Refining a nanobody against a bacterial YcfA-like protein

Target sequence: MWYYNFVTKRQKRLEKVRNNPKNVRFEELDQLLLEFGFKRRQPRSGSSHFIYIRGQLRLTIPMNRPHLREVYVKSVVKLLDEIENE

Starting nanobody: QVQLVESGGGLVRPGGSLRLSCAASGSVSDIDYMGWYRQAPGKQRELVARIYVGGLIVYADSVKGRFTISRDNAKNAVYLQMNSLKPEDTAVYYCNAGLKSPPRERYWGQGTQVTVSS

The two are predicted to dock like this:
């Protein structure tokens, strides 16, 4: 018998990112932020930084190739945990 | 345990600038982020800015383009440069730090008063 998981697709993506922060591409983190209700703003010409806004919160995310820096990903996950649990 | 000491508050005219400083001591290697909250009389404490050890920076939208948070890793200190100050920025400003590991305790400074008035 299958154990049915009621966790949302957003929560599954958050767990995937939490469990493997070294291999997160920008597009994956972008999708996660959008799923949490952030809106991406167009960067100024030549910028490698993207701005995300949700209510009163404003984040700046530097784009890194081929993967985002692990320490940055971990910080974003911690912020998203606060949003989800409060 | 982490101890936080703020400085730099004061009285300034509208349009002026102030720079707040906060130094952390104690178990500083456990710190995940440092930042600033503020509380005006009769209002709830609100986030102003936060900087994570990984480099993520968060601002309140109300201070966009006017305030800049920065960190000196060698001194375990954070700074809040406040430009173009307005009367609505009047509040007690609190330095804040959160820890890396569960239960992810938060620590607060005693606060420094910022007053923007003619």
């Amino acid at each position: 018998m299958w154990y049915y998981n009621f966790v949302t697709k957003r929560q599954k993506r958050l767990e995937k990112v939490r469990n493997n922060p070294k291999n997160v591409r920008f597009e994956e983190l972008d999708q996660l932020l959008l799923e949490f209700g952030f809106k991406r703003r167009q960067p100024r010409s030549g910028s490698s930084h993207f701005i995300y806004i949700r209510g009163q919160l404003r984040l700046t995310i530097p784009m890194n190739r081929p993967h985002l820096r692990e320490v940055y990903v971990k910080s974003v996950v911690k912020l998203l945990d606060e949003i989800e649990n409060e | 345990q982490v101890q936080l000491v703020e400085s730099g508050g004061g009285l300034v005219r509208p349009g002026g600038s102030l720079r707040l400083s906060c130094a952390a001591s104690g178990s500083v290697s456990d710190i995940d982020y440092m930042g600033w909250y503020r509380q005006a009389p009769g209002k709830q404490r609100e986030l102003v800015a936060r900087i994570y050890v990984g480099g993520l920076i968060v601002y309140a939208d109300s201070v966009k383009g006017r305030f800049t948070i920065s960190r000196d890793n060698a001194k375990n200190a954070v700074y809040l440069q406040m430009n173009s100050l307005k009367p609505e920025d009047t509040a007690v400003y609190y330095c804040n730090a959160g820890l890396k590991s569960p239960p992810r305790e938060r620590y607060w400074g005693q606060g420094t008063q910022v007053t923007v008035s003619s």

The site is a target helix, with V71, Y72, S75, V76, K78, L79 and E82 along it, and a neighbouring strand running from L57 to I61. The nanobody's CDR2 spans both, while its framework residue D61 forms a backbone hydrogen bond with target Q56 and a salt bridge with target R58. Numbering is sequential along each chain and follows no antibody scheme.

All structures and binding effects here are inferred by computation, not observed. Each round mutates the parent, meaning the best nanobody so far.

Round 1. Are the CDR2 mutations L56V and I57L worth making?

Result: Probably not; binding is predicted to fall sharply. The parent's L56 rests against target Y72, S75 and V76, while its I57 only grazes the strand. The variant has no dependable binding position. Valine may be too short to reach the helix, but the two mutations cannot be separated.

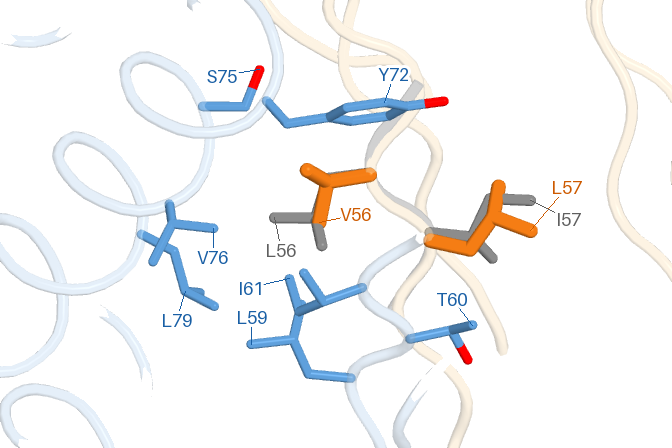
L56V and I57L near target L59, Y72 and V76, with old side chains gray, new ones orange and target residues blue. In every panel, a dashed line is a polar contact in that particular model; the text counts only contacts that most of the models share.

Round 2. Does K100Y, in CDR3, gain or lose affinity relative to the parent?

Result: It is predicted to lose affinity. Binder K100 only brushes target K78, and replacing it removes a like charge, yet the modelled complex becomes uncertain. So faint a contact does not explain the loss.

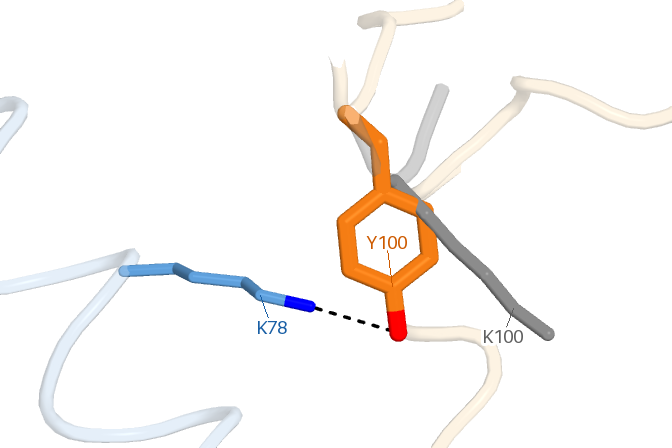
K100Y beside target K78.

Round 3. Would Y52L with Y59F, both in CDR2, raise or lower binding?

Result: Lower it greatly, by prediction, leaving no reliable placement. In the parent, Y52 lies against target S75 and Y59 makes a backbone hydrogen bond with target R58. Phenylalanine could still make that bond, so losing the ring at 52 is a plausible cause, though neither mutation is tested alone.

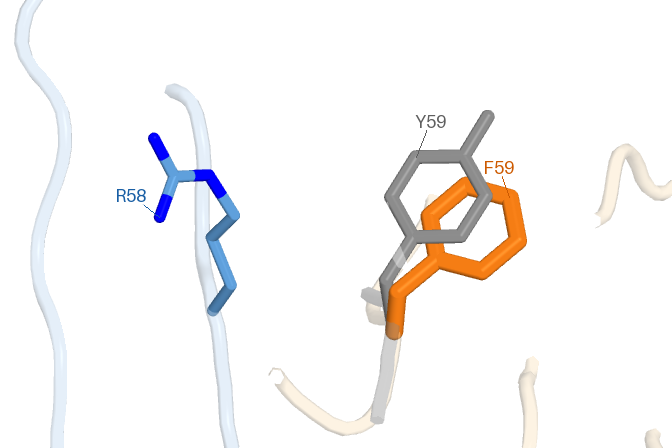
Y59F beside target R58.

Round 4. How does a variant with Y33F in CDR1 and G54R in CDR2 bind?

Result: Far more weakly than the parent in the model, which cannot settle on an arrangement. Binder Y33 just reaches target E82, and G54 skims target R69, V71, Y72 and S75. Arginine may crowd that spot and repel R69, although the missing hydroxyl at 33 could also matter.

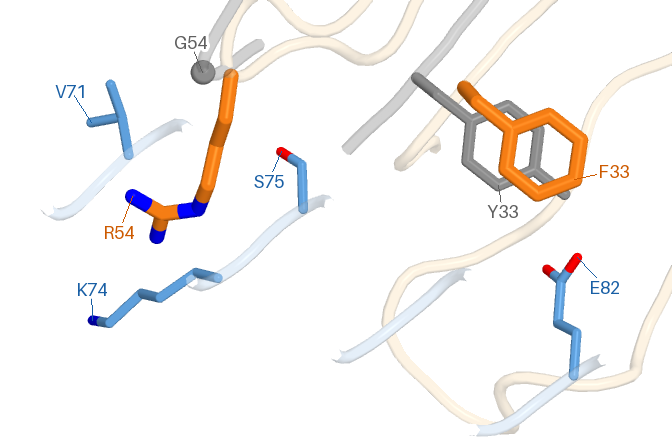
G54R and Y33F with target V71, K74, S75 and E82.

Round 5. What does G55Y, in CDR2, do to the strength of the complex?

Result: It is expected to weaken it severely. Binder G55 makes only glancing contact with target Y72, and the variant cannot be placed convincingly. Glycine permits backbone angles that other residues resist, so tyrosine may distort this turn or simply lack room.

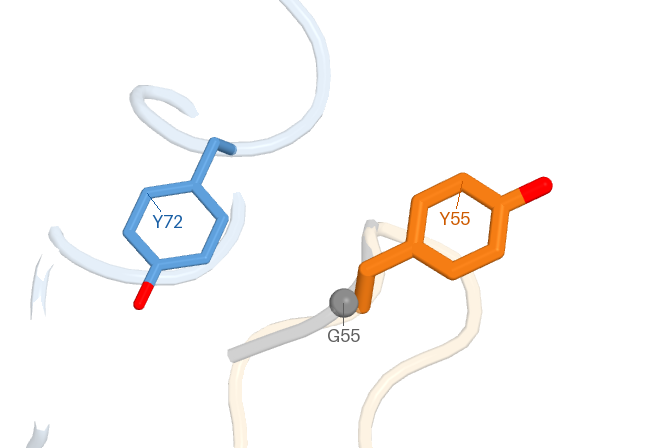
G55Y beside target Y72.

Round 6. What happens to binding with L56F?

Result: Predicted binding is roughly unchanged. Phenylalanine keeps leucine's contacts with target Y72, S75 and V76 and adds target L59 and L79, but binder V58 loses its packing against target L57. The hydrophobic patch seems to accept the ring, with gain and loss perhaps cancelling. The parent stays.

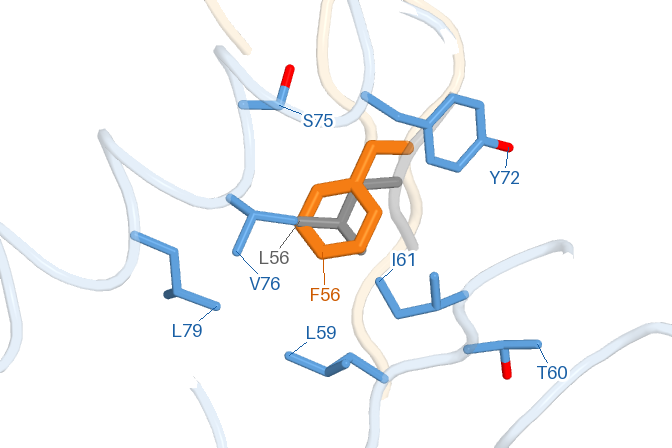
L56F among target L59, Y72, S75, V76 and L79.

Round 7. Is it worth combining D32E in CDR1 with R50Y in CDR2?

Result: Probably not; a fall in binding is predicted, and the docking becomes doubtful. The parent's D32 and R50 form salt bridges with target K78 and E82, respectively. Glutamate keeps its charge but has a longer reach, while tyrosine cannot form a salt bridge. Either could be responsible.

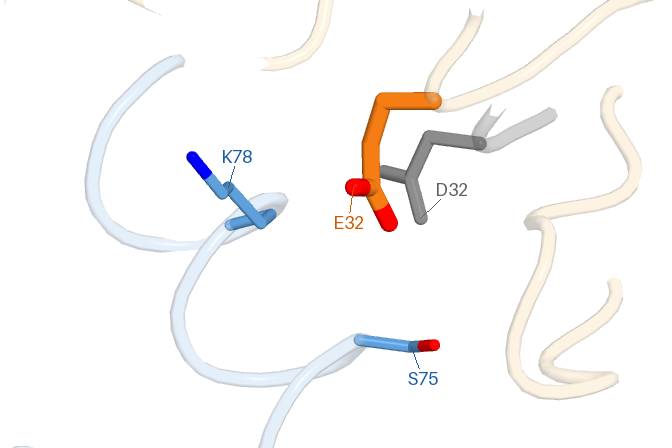
D32E near target S75 and K78.

Round 8. Does G55V with I57L gain or lose affinity?

Result: It loses a great deal of predicted affinity. Both binder positions touch the target only lightly in the parent, yet no clear binding mode survives. As with G55Y, the turn may need its glycine, but I57L, also present in round 1, remains a suspect.

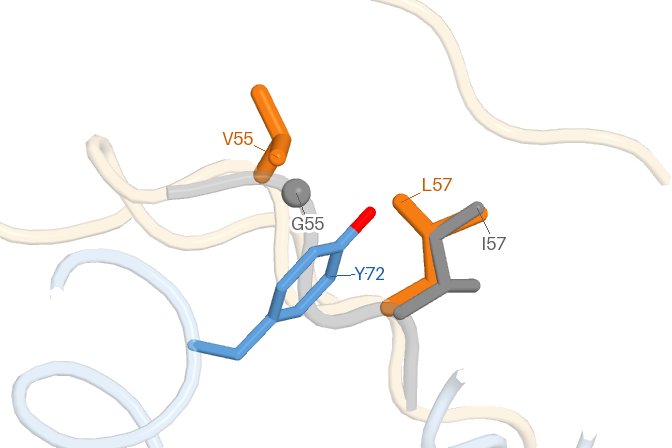
I57L and G55V with target Y72.

Round 9. Should V58S with Y59F, in CDR2, raise or lower binding?

Result: Lower it, most likely by a lot; the complex is no longer modelled with confidence. Binder V58 packs against target L57, next to the backbone bond between binder Y59 and target R58. A small, polar serine may loosen this strand pairing, though Y59F could contribute.

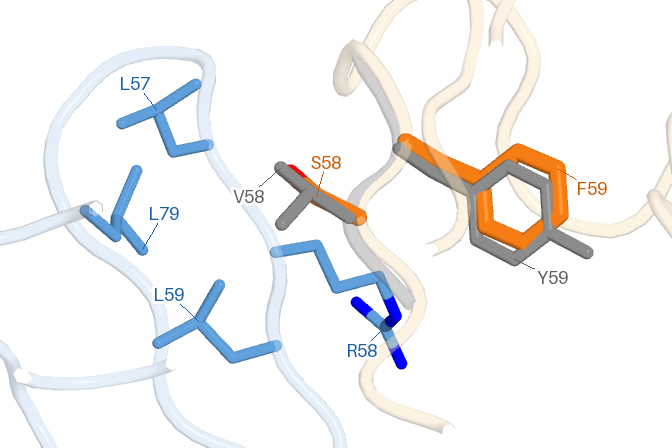
V58S and Y59F, overlaid on the parent's pose, near target L57, R58, L59 and L79.

Round 10. How does the D32S and L56F variant bind compared with the parent?

Result: Much more weakly, the model suggests, and in no well-defined position. L56F alone was neutral, which points to D32S. Aspartate both packs against target K78 and pairs with its charge, and serine cannot supply that salt bridge.

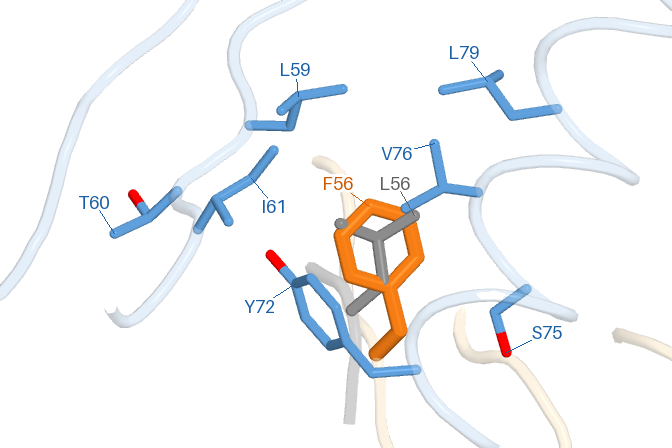
L56F with target L59, I61, Y72, V76 and L79.

Round 11. What do V28T in CDR1 and E105T in CDR3 do to the complex's strength?

Result: Nothing notable is predicted. Neither binder position holds a lasting contact with the target before or after, which probably explains the indifference. Neither mutation is kept.

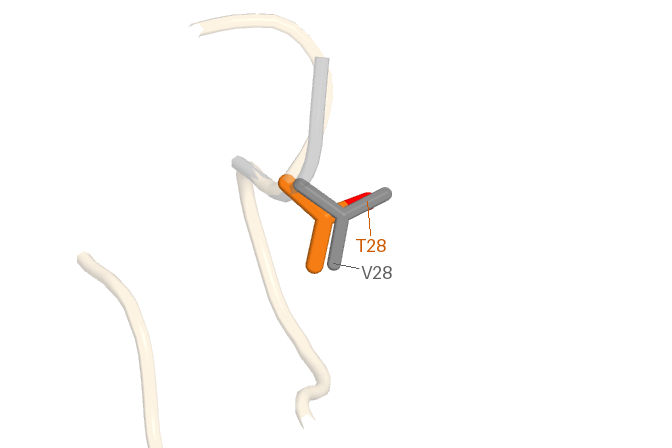
V28T, with the parent overlaid on the variant's pose and no target residue near enough to show.

Round 12. What happens to binding with G54Y?

Result: Predicted binding gets far weaker, and the nanobody finds no trustworthy fit. Binder G54 sits close to the helix around target V71 and S75. Together with the G54R variant, this suggests too little room for a large side chain.

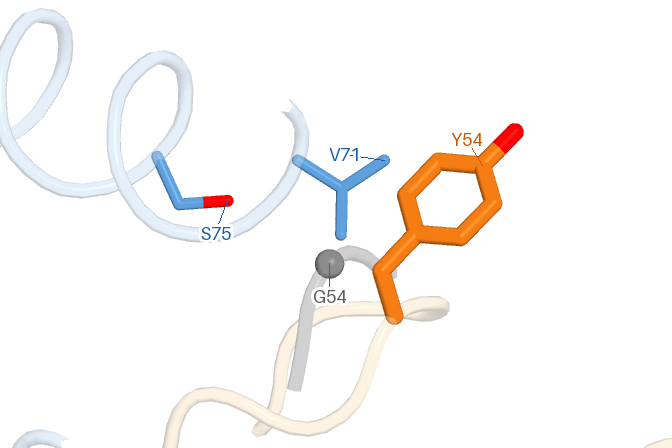
G54Y beside target V71 and S75.

Round 13. Is L56T worth making?

Result: Probably not; a steep drop in binding is predicted. Leucine's packing against target Y72, S75 and V76 gives way to an unresolved interface. Threonine is short and branched, like the valine of round 1, and polar too. Since phenylalanine was tolerated, this patch appears to need a larger hydrophobic group.

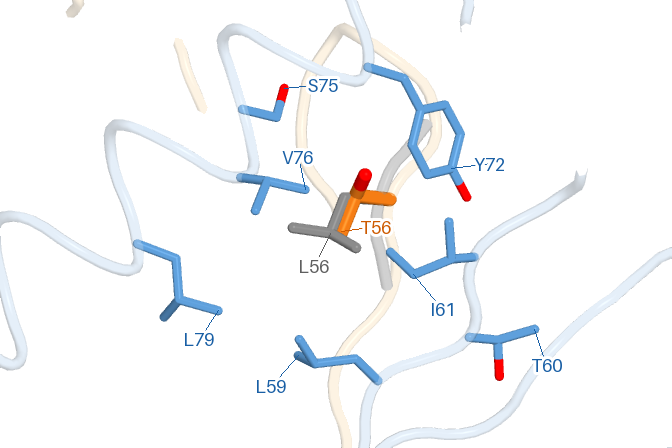
L56T, overlaid on the parent's pose, among target L59, Y72, S75, V76 and L79.

Round 14. Does L56F with Y59K gain or lose affinity?

Result: It gains predicted affinity. Binder F56 now bridges strand and helix, contacting target L59, I61, Y72, S75, V76 and L79, while binder K59 preserves the backbone hydrogen bond with target R58. L56F alone was neutral and did not pack against I61, so lysine seems to help in this pairing, though its own contacts do not show how. Both mutations pass into the new parent.

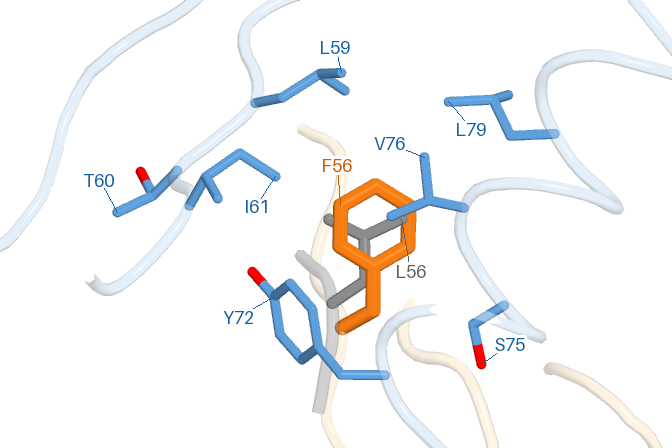
L56F among target L59, I61, Y72, S75, V76 and L79.

Round 15. Would G54S be expected to raise or lower binding?

Result: Raise it, by a large predicted margin. Where glycine only grazed target V71 and Y72, serine packs against both and hydrogen-bonds to target S75. It seems small enough for a space that arginine and tyrosine would overfill. The gain comes even though binder R106 loses its salt bridge with target E82. G54S joins the parent.

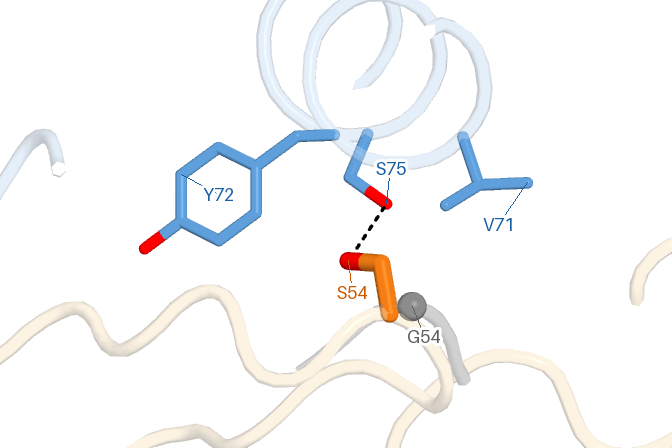
G54S with target V71, Y72 and S75.

Round 16. How does the Y33R and I57Y variant bind?

Result: Far more weakly than the parent, by prediction. Binder R33 gains a salt bridge with target E82, and binder V58 picks up packing against target L57. However, binder Y57 only skims target L59 and T60, and binder F56 loses contact with target I61. A disturbed CDR2 fit may outweigh the new charge pair, but neither mutation can be singled out.

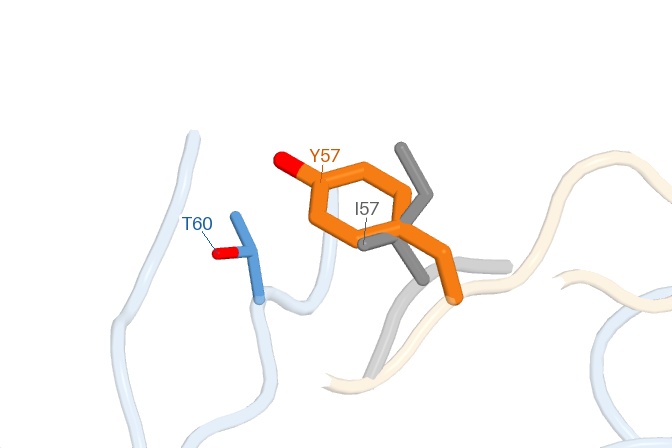
I57Y beside target T60.

Round 17. What does R50F do to the strength of the complex?

Result: It weakens it greatly in the model. Arginine's salt bridge with target E82 disappears, and phenylalanine offers only a faint touch on target L79. As with the R50Y variant, an aromatic ring seems a poor substitute for a positive charge here.

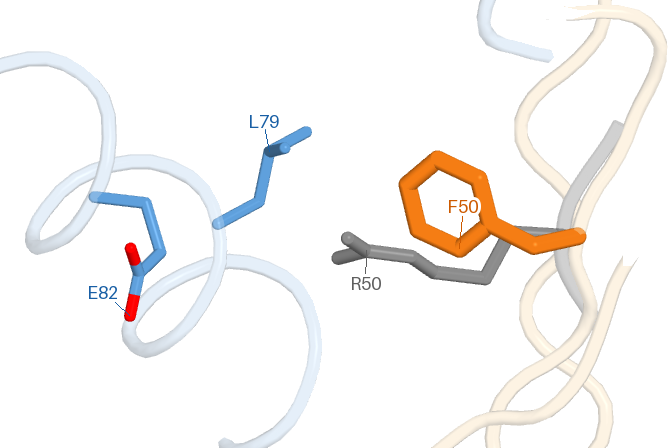
R50F near target L79 and E82.

Round 18. What happens to binding with P102D, in CDR3?

Result: Nothing really; predicted binding is about the same. Neither proline nor aspartate stays in contact with the target. Binder R106 regains its salt bridge with target E82 to no evident benefit, suggesting that this pairing is secondary. The parent stays.

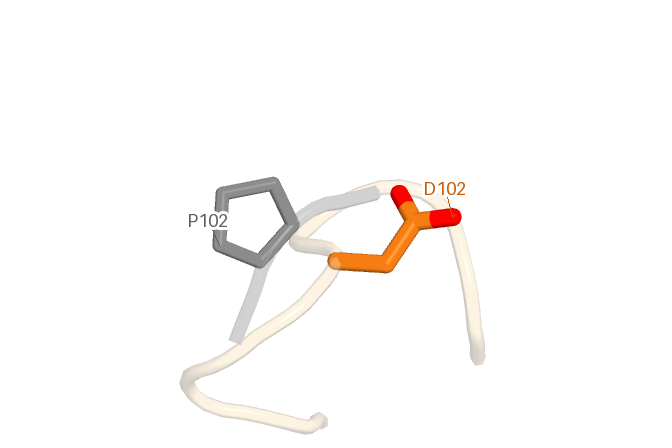
P102D, with no target residue close enough to be drawn.

The best design overall comes from round 15. It carries G54S, L56F and Y59K, and is predicted to bind far better than the starting nanobody, with a confidently modelled interface.

Final nanobody: QVQLVESGGGLVRPGGSLRLSCAASGSVSDIDYMGWYRQAPGKQRELVARIYVSGFIVKADSVKGRFTISRDNAKNAVYLQMNSLKPEDTAVYYCNAGLKSPPRERYWGQGTQVTVSS

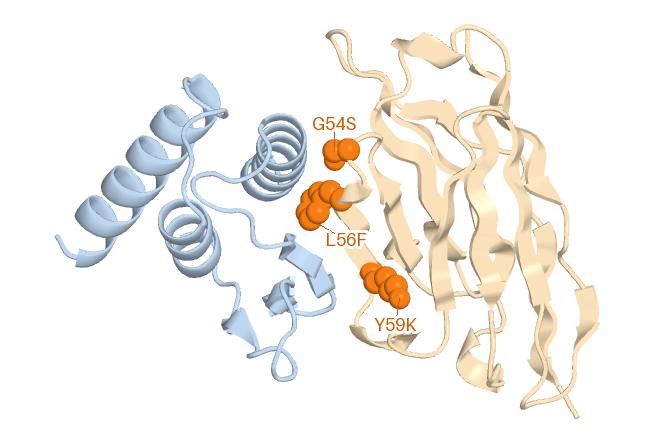
The whole final complex, with the target pale blue, the binder pale orange and the side chains that differ from the start as orange spheres.

The predictions favor a binder whose CDR2 fits closely between the target's helix and strand. Position 56 needs a sizeable hydrophobic side chain for the patch around target L59, I61, Y72, V76 and L79, ideally phenylalanine accompanied by lysine at 59. Position 54 does best with a small serine that can hydrogen-bond to target S75. The models also favor keeping two charge pairs, binder D32 with target K78 and binder R50 with target E82. Binder Y52 against the helix, and V58, K59 and D61 along the strand, complete the core, though their individual contributions are untested.

The predictions argue against bulk at binder position 54, short or polar side chains at 56, uncharged residues at 32 or 50, and replacing G55 or putting tyrosine at 100. Changes to I57 also call for caution, although they were only tried alongside other mutations. The mutations tried away from the interface, at 28, 102 and 105, offer no predicted gain.